Client: The target is a type II toxin-antitoxin system HicB family antitoxin from Blautia.

Target sequence: MNYPVILKYSSTDKCYIVSVPDFPGCMADGKTPNEAYENAKLVIKEWIDTARAAGREIPTPTFGQDNF

Starting antibody Fv: VH: QVQLVESGGGVVRPGRSLRLSCAASGFTFSNHPMNWVRQAPGKGLEWVAYITVDGSLKYYRDSVKGRFTISRDDSKNTLYLQMNSLRTEDTAVYYCARTTMLFDEDDFLIKFMDVWGLGTTVTVSS VL: DIVMTQSPLSLSVTPGEPASISCRSSQSVELSEGNNRLDWYLQKPGHSPQLLIYLASNRFSGVPDRFSGSGSGTEYTLKISRVEAEDVGVYYCMQNKDGPRTFGQGTKLEIK

Computed backbone of the complex, before any changes:
């Protein structure tokens, strides 16, 4: 499943930040958009693995947030 | 008791290969990401590689990419590091380290390397 | 890669005296307010490393309360309120953000 992400640039930290709305507190950063996205893939995987190990429900992706 | 034991180190010439093993016991190996960390003689710690619980994602320091492969066999509770095209700068003690992951009170993911092996020595010299 | 710089690289401390070790990162290792992905390790002579502090300020199980960590963003500090002989070794900070992890170069603590 693909989870929607939000990519933003932080001028204060001079990096790109990726957050995952469906996973509380799940975010990553990077010097480039691609680096931030690749780091977010790891954090998403780790979140899911930890949730499974703890017997927690894994949220389904929120695809309905697209406003094009 | 929780334990990690590395093996497979030795003395080899540059360009050769070695395979390190890390045997895990006393915990559910399949619930833990794993790391290799090395330390050259008289030097500091250097992270080498990381593997997720199911092996789907693997990460390497730049200087070993394309030469080293991290892998795991959960049926044998064993972590591996295949080291090809070894160089003199790869000379080090190699530690395996367990990552523990859990959610805090605010449901944020926390992680840390809490269990380390005793290390196995790799010497690459001509 | 995030470069971690420790200061000092070596210190000698009289038993019972405090010690302080600084760690600075080339970019923030704080993912959100209070989520400081910075860990501290001690490697005693002849031993493998052991975890002391995770998330900048949390003592790992069995770590004496004379050890404390603090900091945020790019600057972090490990303090030992009263150094004991068993605290001898090399202290490493490590950034634990997603992706490649990096260690500081180490701080050797000796008893004077």
């Amino acid at each position: 499943m693909n989870y929607p992400v939000i990519l933003k640039y932080s001028s204060t930290d001079k990096c790109y930040i990726v957050s995952v709305p469906d996973f509380p507190g799940c975010m990553a950063d990077g010097k480039t958009p691609n680096e931030a996205y690749e780091n977010a893939k790891l954090v998403i995987k780790e979140w899911i693995d930890t949730a499974r190990a703890a017997g927690r429900e894994i949220p389904t992706p929120t695809f309905g947030q697209d406003n094009f | 008791q929780v334990q990690l034991v590395e093996s497979g180190g030795g003395v080899v010439r540059p360009g050769r290969s070695l395979r390190l093993s890390c045997a895990a016991s006393g915990f559910t190996f399949s619930n833990h990401p794993m790391n290799w960390v090395r330390q050259a003689p008289g030097k500091g710690l250097e992270w080498v590689a990381y593997i997720t619980v199911d092996g789907s994602l693997k990460y390497y320091r730049d200087s070993v990419k394309g030469r080293f492969t991290i892998s795991r066999d959960d049926s044998k509770n064993t972590l591996y590091l295949q080291m090809n095209s070894l160089r003199t700068e790869d000379t080090a003690v190699y530690y395996c380290a367990r990552t523990t992951m859990l959610f805090d009170e605010d449901d944020f993911l926390i992680k840390f390397m809490d269990v380390w092996g005793l290390g196995t020595t790799v010497t690459v010299s001509s | 890669d995030i470069v971690m710089t420790q200061s000092p690289l070596s210190l000698s401390v009289t038993p019972g005296e405090p010690a302080s070790i600084s760690c600075r990162s080339s970019q923030s290792v704080e993912l959100s307010e209070g989520n400081n992905r910075l860990d501290w390790y001690l490697q005693k002579p002849g031993h493998s490393p052991q975890l002391l502090i995770y998330l900048a300020s949390n003592r790992f199980s069995g770590v004496p309360d004379r050890f404390s960590g603090s900091g945020s963003g790019t600057e972090y500090t490990l303090k030992i309120s009263r150094v004991e002989a068993e605290d001898v070794g090399v202290y490493y900070c490590m950034q634990n953000k997603d992706g490649p992890r990096t260690f500081g170069q180490g701080t050797k603590l000796e008893i004077k």

Consultant: Every structure and binding outcome discussed here is predicted by a model rather than measured.

Client: Numbering each chain sequentially, what do heavy T52Y and D107E do?

Consultant: They come out behind the starting design, our reference until a variant surpasses it. Heavy Y52 reaches beyond target K45 to E46 and D49, while heavy E107 keeps the salt bridge to target R56. However, heavy Y50 loses target L42 and heavy V53 loses target D49, suggesting that the ring crowds its neighbours.

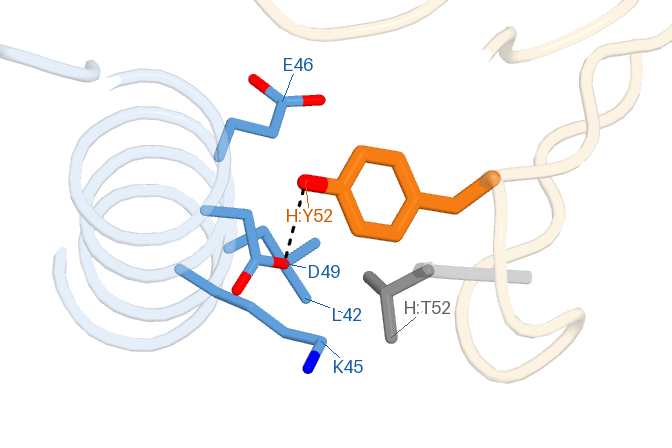
Heavy T52Y, old side chain gray and new orange, with target L42, K45, E46 and D49 in blue. In every panel, a dashed line is a polar contact in that particular model; the description keeps to bonds found in a majority of the models.

Client: What about heavy M101R, F103L and D107G?

Consultant: They are predicted to be very harmful. In the reference, heavy M101 lies against target E46, heavy F103 against target W47, T50, A51 and R56, and heavy D107 pairs with that arginine. The variant has no reliable placement to compare.

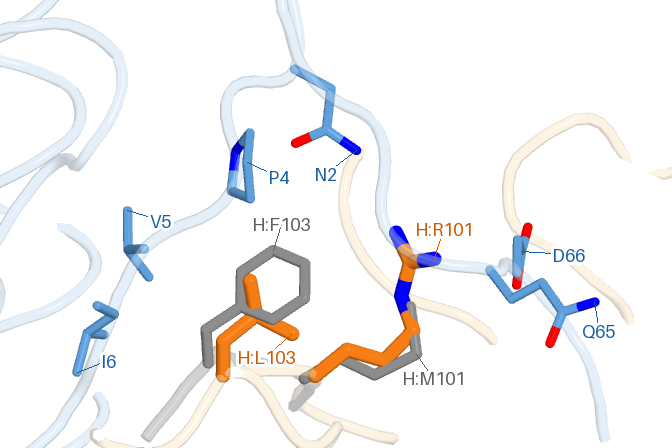
Heavy F103L and M101R, overlaid in the variant's pose, with target P4, V5 and Q65.

Client: And heavy Y50F, S56K and F108Y?

Consultant: This variant comes out behind. Lacking a hydroxyl, heavy F50 loses the hydrogen bond to target E46, and heavy K111 stops packing there too. Heavy Y108 adds target P24 to G25, apparently without compensating, while heavy K56 finds no lasting partner.

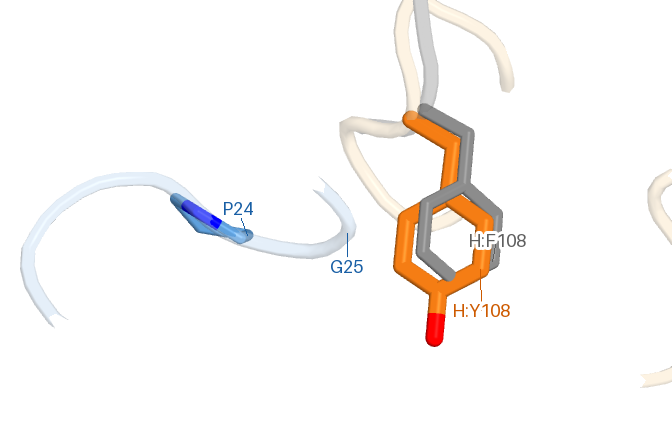
Heavy F108Y with target P24 and G25.

Client: How do heavy L57N and F103Y fare with light L31K?

Consultant: They fall far behind in the prediction. Heavy L57 normally covers target L42 and K45, and light L31 covers target M27 and A28. Polar replacements may spoil that packing, but the new arrangement is too uncertain to tell.

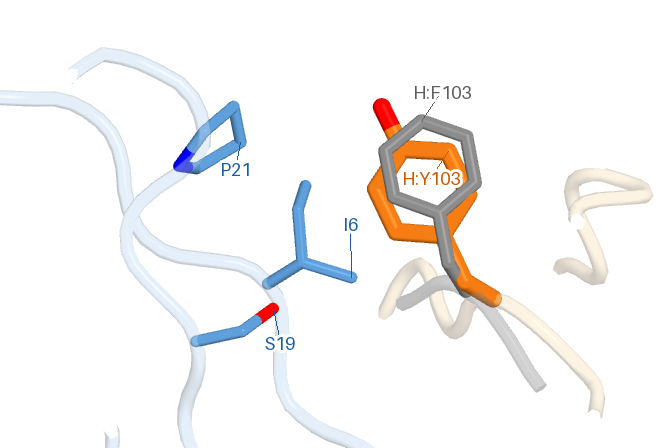
Heavy F103Y, overlaid in the variant's pose, with target I6, S19 and P21.

Client: What if the only mutations are heavy F103L and D107G?

Consultant: The pair is predicted to be very harmful. It removes the ring beside target W47 and the charge facing target R56, and no dependable pose emerges. Their separate effects are unresolved.

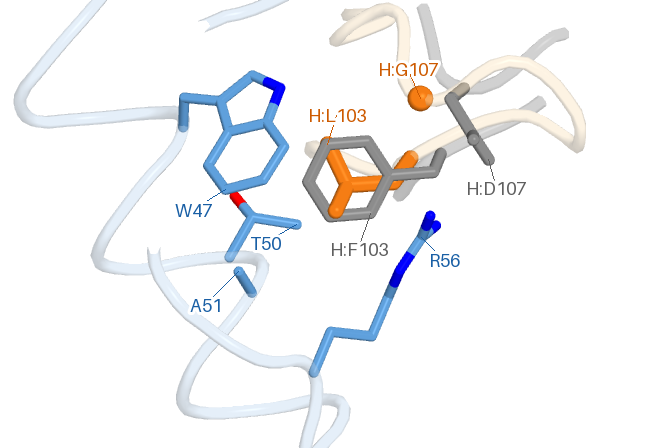
Heavy F103L and D107G with target W47, T50, A51 and R56.

Client: What happens with heavy T52A and L109V?

Consultant: They come out far behind. Both shorten contacting side chains, heavy T52 at target K45 and heavy L109 at target E46 and T50. Lost reach is a plausible cause, although the model cannot place this variant convincingly.

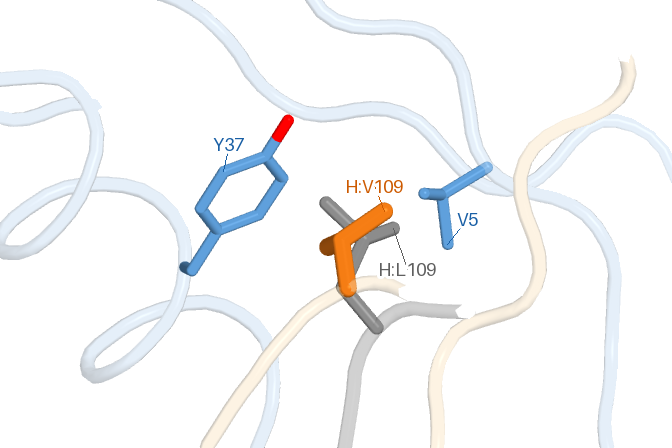
Heavy L109V, overlaid in the variant's pose, with target V5 and Y37.

Client: And heavy L109R with light L31R?

Consultant: The predicted harm is large. Leucines resting on the target's helix and strand become long, charged residues, and the pose becomes uncertain. These sites may need hydrophobic packing despite the nearby acid, target E46.

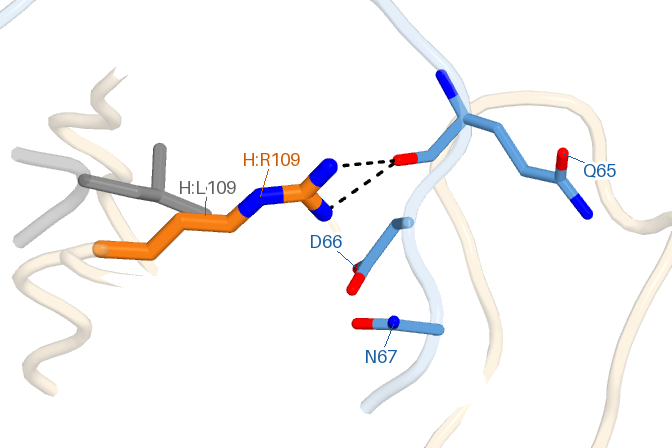
Heavy L109R, overlaid in the variant's pose, with target Q65, D66 and N67.

Client: Where do heavy Y50P and F108R land?

Consultant: Far behind in the prediction, without a trustworthy pose. Proline cannot supply the tyrosine's hydrogen bond to target E46 and may distort the backbone. Arginine, meanwhile, replaces a flat ring lying on target G25.

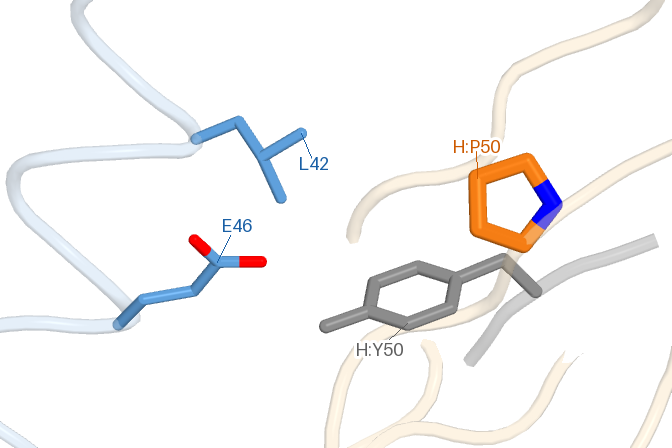
Heavy Y50P with target L42 and E46.

Client: What about heavy L102K, F103L and D107G?

Consultant: Together they are predicted to be harmless, leaving the reference unchanged. Heavy L103 keeps the phenylalanine's partners, and heavy G107 trades the salt bridge for a backbone hydrogen bond to target W47. Adding L102K thus offsets the earlier pair's penalty. Its contacts do not explain why, since both leucine and lysine only graze target T50.

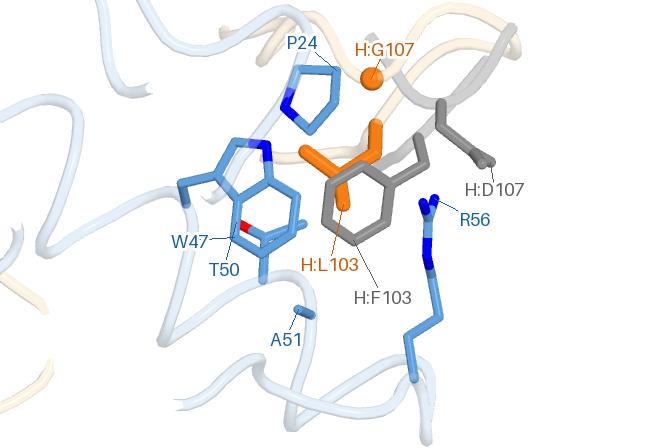
Heavy F103L and D107G with target P24, W47, T50 and R56.

Client: And heavy L102T, F103Y and F108S?

Consultant: These come out far behind. Serine removes the ring over target G25, and tyrosine adds a hydroxyl to the ring beside target W47. With no settled pose, the cause stays open.

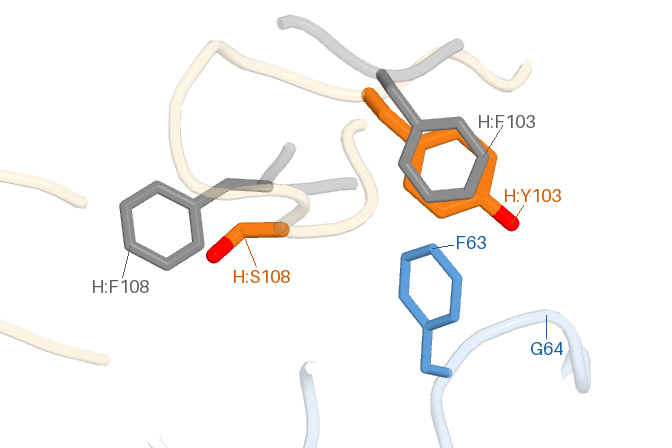
Heavy F103Y and F108S, overlaid in the variant's pose, with target F63 and G64.

Client: What do heavy T52Q and D54Y do with light D98S?

Consultant: They come out about level, so the reference stands. In a shifted pose, heavy Q52 bonds to the backbone of target L42, and heavy Y54 exchanges a salt bridge with target K45 for packing and a hydrogen bond to target D49. Light S98 removes an acid near target E46, but heavy Y50 loses its bond there, so gains and losses may cancel.

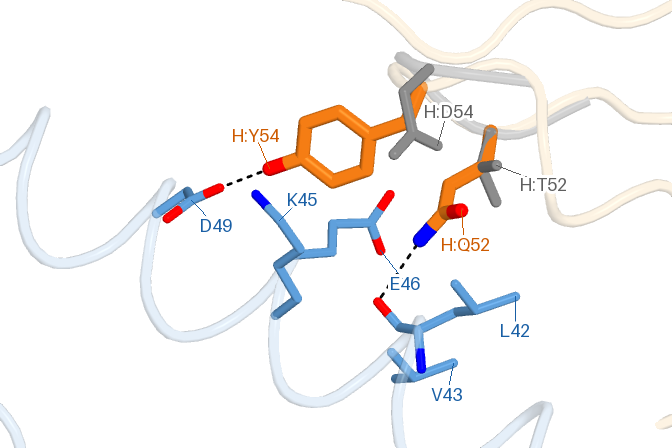
Heavy D54Y and T52Q, overlaid in the variant's pose, with target L42, K45, E46 and D49.

Client: How about heavy P33Y and light D98Y?

Consultant: They come out ahead, and both enter the reference. The pose shifts, and where proline has no lasting contact, heavy Y33 packs against target E46 and D49, hydrogen bonding to D49 and the helix backbone. Light Y98 replaces an acid near target E46 with a ring touching target D13, M27 and D29. Filled space and reduced repulsion may both contribute.

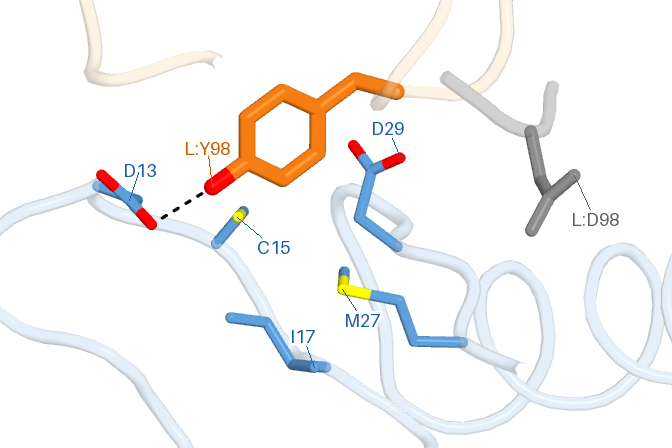
Light D98Y, overlaid in the variant's pose, with target D13, M27 and D29.

Client: And heavy L57Y with light S32A and R37Y?

Consultant: The combination is predicted to be helpful and becomes the reference. Heavy Y57 retains only target K45 among the leucine's partners, light A32 brushes target M27, and light Y37 has no stable contact. The benefit may be indirect: as the pose shifts, heavy N31 meets target A53, heavy V53 regains target D49, and heavy D107 gains a backbone hydrogen bond to target W47. Some hydrogen bonds disappear, including heavy Y50's to target E46.

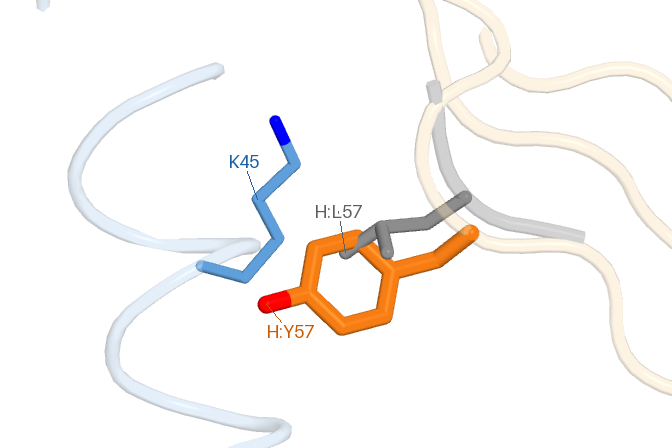
Heavy L57Y, overlaid in the variant's pose, with target K45.

Client: What comes of heavy L102Q and light L31W?

Consultant: They fall behind that reference. Heavy 102 still only skims target T50. Light W31 bonds to the backbone of target M27 but gives up target D29, while heavy F108 loses target M27 and heavy L109 loses target W47. The bulky indole may displace the neighbouring heavy loop.

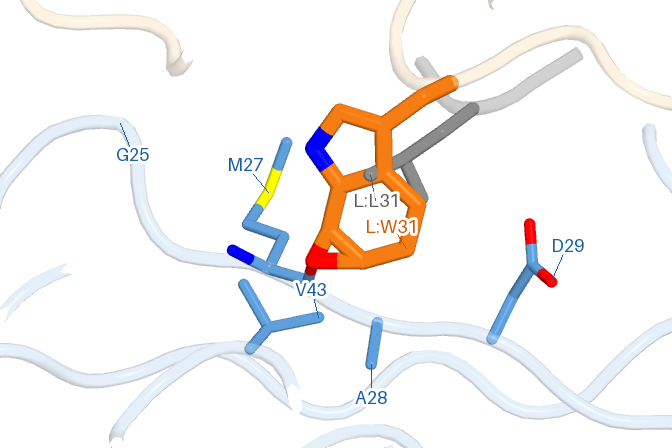
Light L31W with target M27, A28 and D29.

Client: How do heavy F103Y and D107P fare with light Y98F?

Consultant: They are predicted to be very harmful. Heavy Y103 gains a bond to the backbone of target W47, but heavy P107 forfeits both the hydrogen bond to that residue and the salt bridge to target R56. Light F98 keeps its packing yet cannot hydrogen bond to target D29. These polar losses probably outweigh the gain.

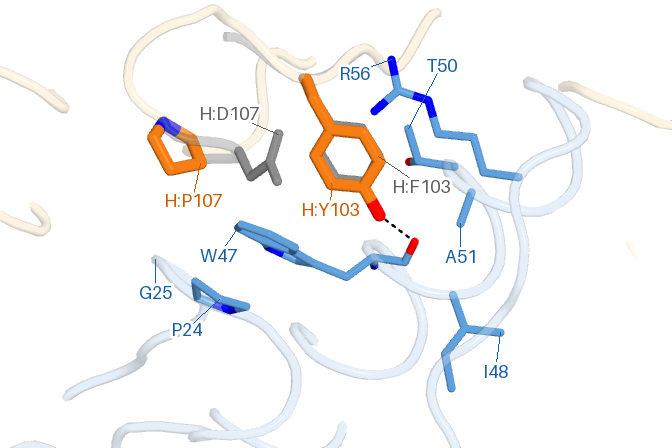
Heavy F103Y and D107P with target G25, W47, T50 and R56.

Client: And heavy Y33R with light G99L?

Consultant: The prediction puts them far behind. Heavy R33 forms a salt bridge with target E46, and light L99 settles against target L42. However, the tyrosine's hold on target D49 disappears, heavy D54 sits close to that like charge, and heavy N31, M101 and D107 lose contacts. The new ion pair apparently cannot compensate.

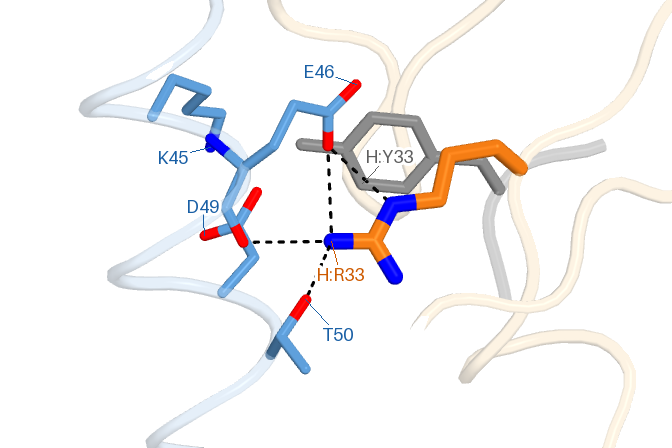
Heavy Y33R with target K45, E46, D49 and T50.

Client: What about heavy F103L and light G99N?

Consultant: They are predicted to be harmless, with no gain to carry forward. Leucine still covers target W47, T50 and A51, though not R56, suggesting that a ring is dispensable here. Light N99, like the glycine, hardly reaches target L42.

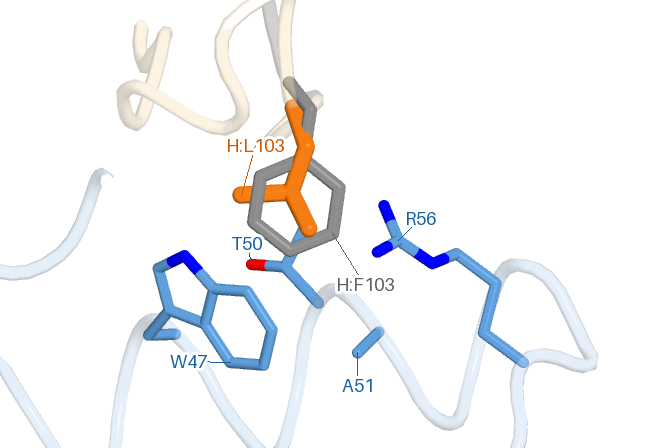
Heavy F103L with target W47, T50, A51 and R56.

Client: And heavy F103Y with K111N?

Consultant: This pair comes out behind. Heavy Y103 keeps its packing and adds bonds to the backbone of target W47 and A51. The shorter, neutral heavy N111 loses the salt bridge to target E46, a plausible cause, though neither mutation is tested alone.

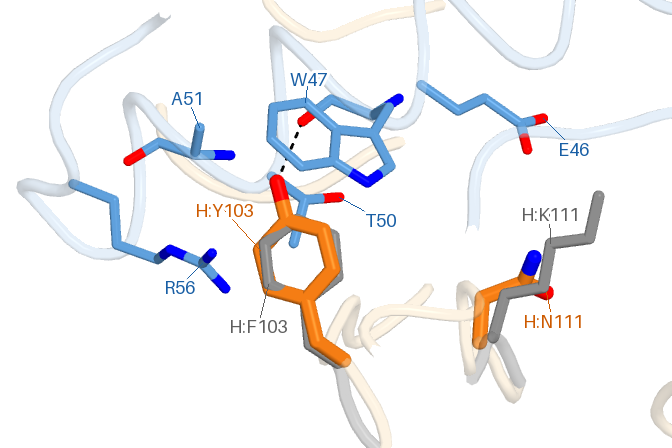
Heavy F103Y and K111N with target E46, W47, A51 and R56.

Client: Which design is best overall?

Consultant: The one carrying heavy P33Y and L57Y with light S32A, R37Y and D98Y. It comes out far ahead of the start, with a confidently predicted interface.

Its sequence: VH: QVQLVESGGGVVRPGRSLRLSCAASGFTFSNHYMNWVRQAPGKGLEWVAYITVDGSYKYYRDSVKGRFTISRDDSKNTLYLQMNSLRTEDTAVYYCARTTMLFDEDDFLIKFMDVWGLGTTVTVSS VL: DIVMTQSPLSLSVTPGEPASISCRSSQSVELAEGNNYLDWYLQKPGHSPQLLIYLASNRFSGVPDRFSGSGSGTEYTLKISRVEAEDVGVYYCMQNKYGPRTFGQGTKLEIK

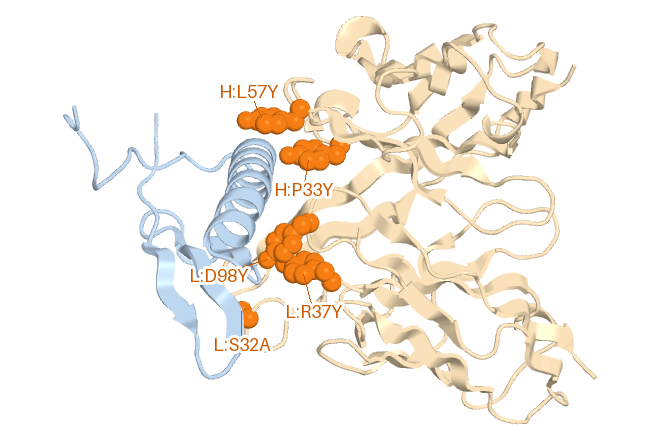
The final complex, target pale blue and binder pale orange, with mutated side chains as orange spheres.

Client: What does this target want from a binder?

Consultant: The predictions favor tyrosines that both pack and hydrogen bond, at heavy 33 against target D49 and light 98 against target D29. They favor hydrophobic side chains at heavy 103 and 109 around target W47 and T50, a ring at heavy 108 over target G25, and leucine at light 31 along the target strand. Complementary charges complete the modelled interface: heavy D54, D107 and K111 pair with target K45, R56 and E46 respectively, and light K97 with target D29.

The predictions discourage arginine at heavy 33, shrinking or charging heavy L109, charge or extra bulk at light 31, proline at heavy 50 or 107, and neutralizing heavy K111. Every variant containing heavy F103Y also falls behind. Because these mutations all come in combinations, each preference remains an inference.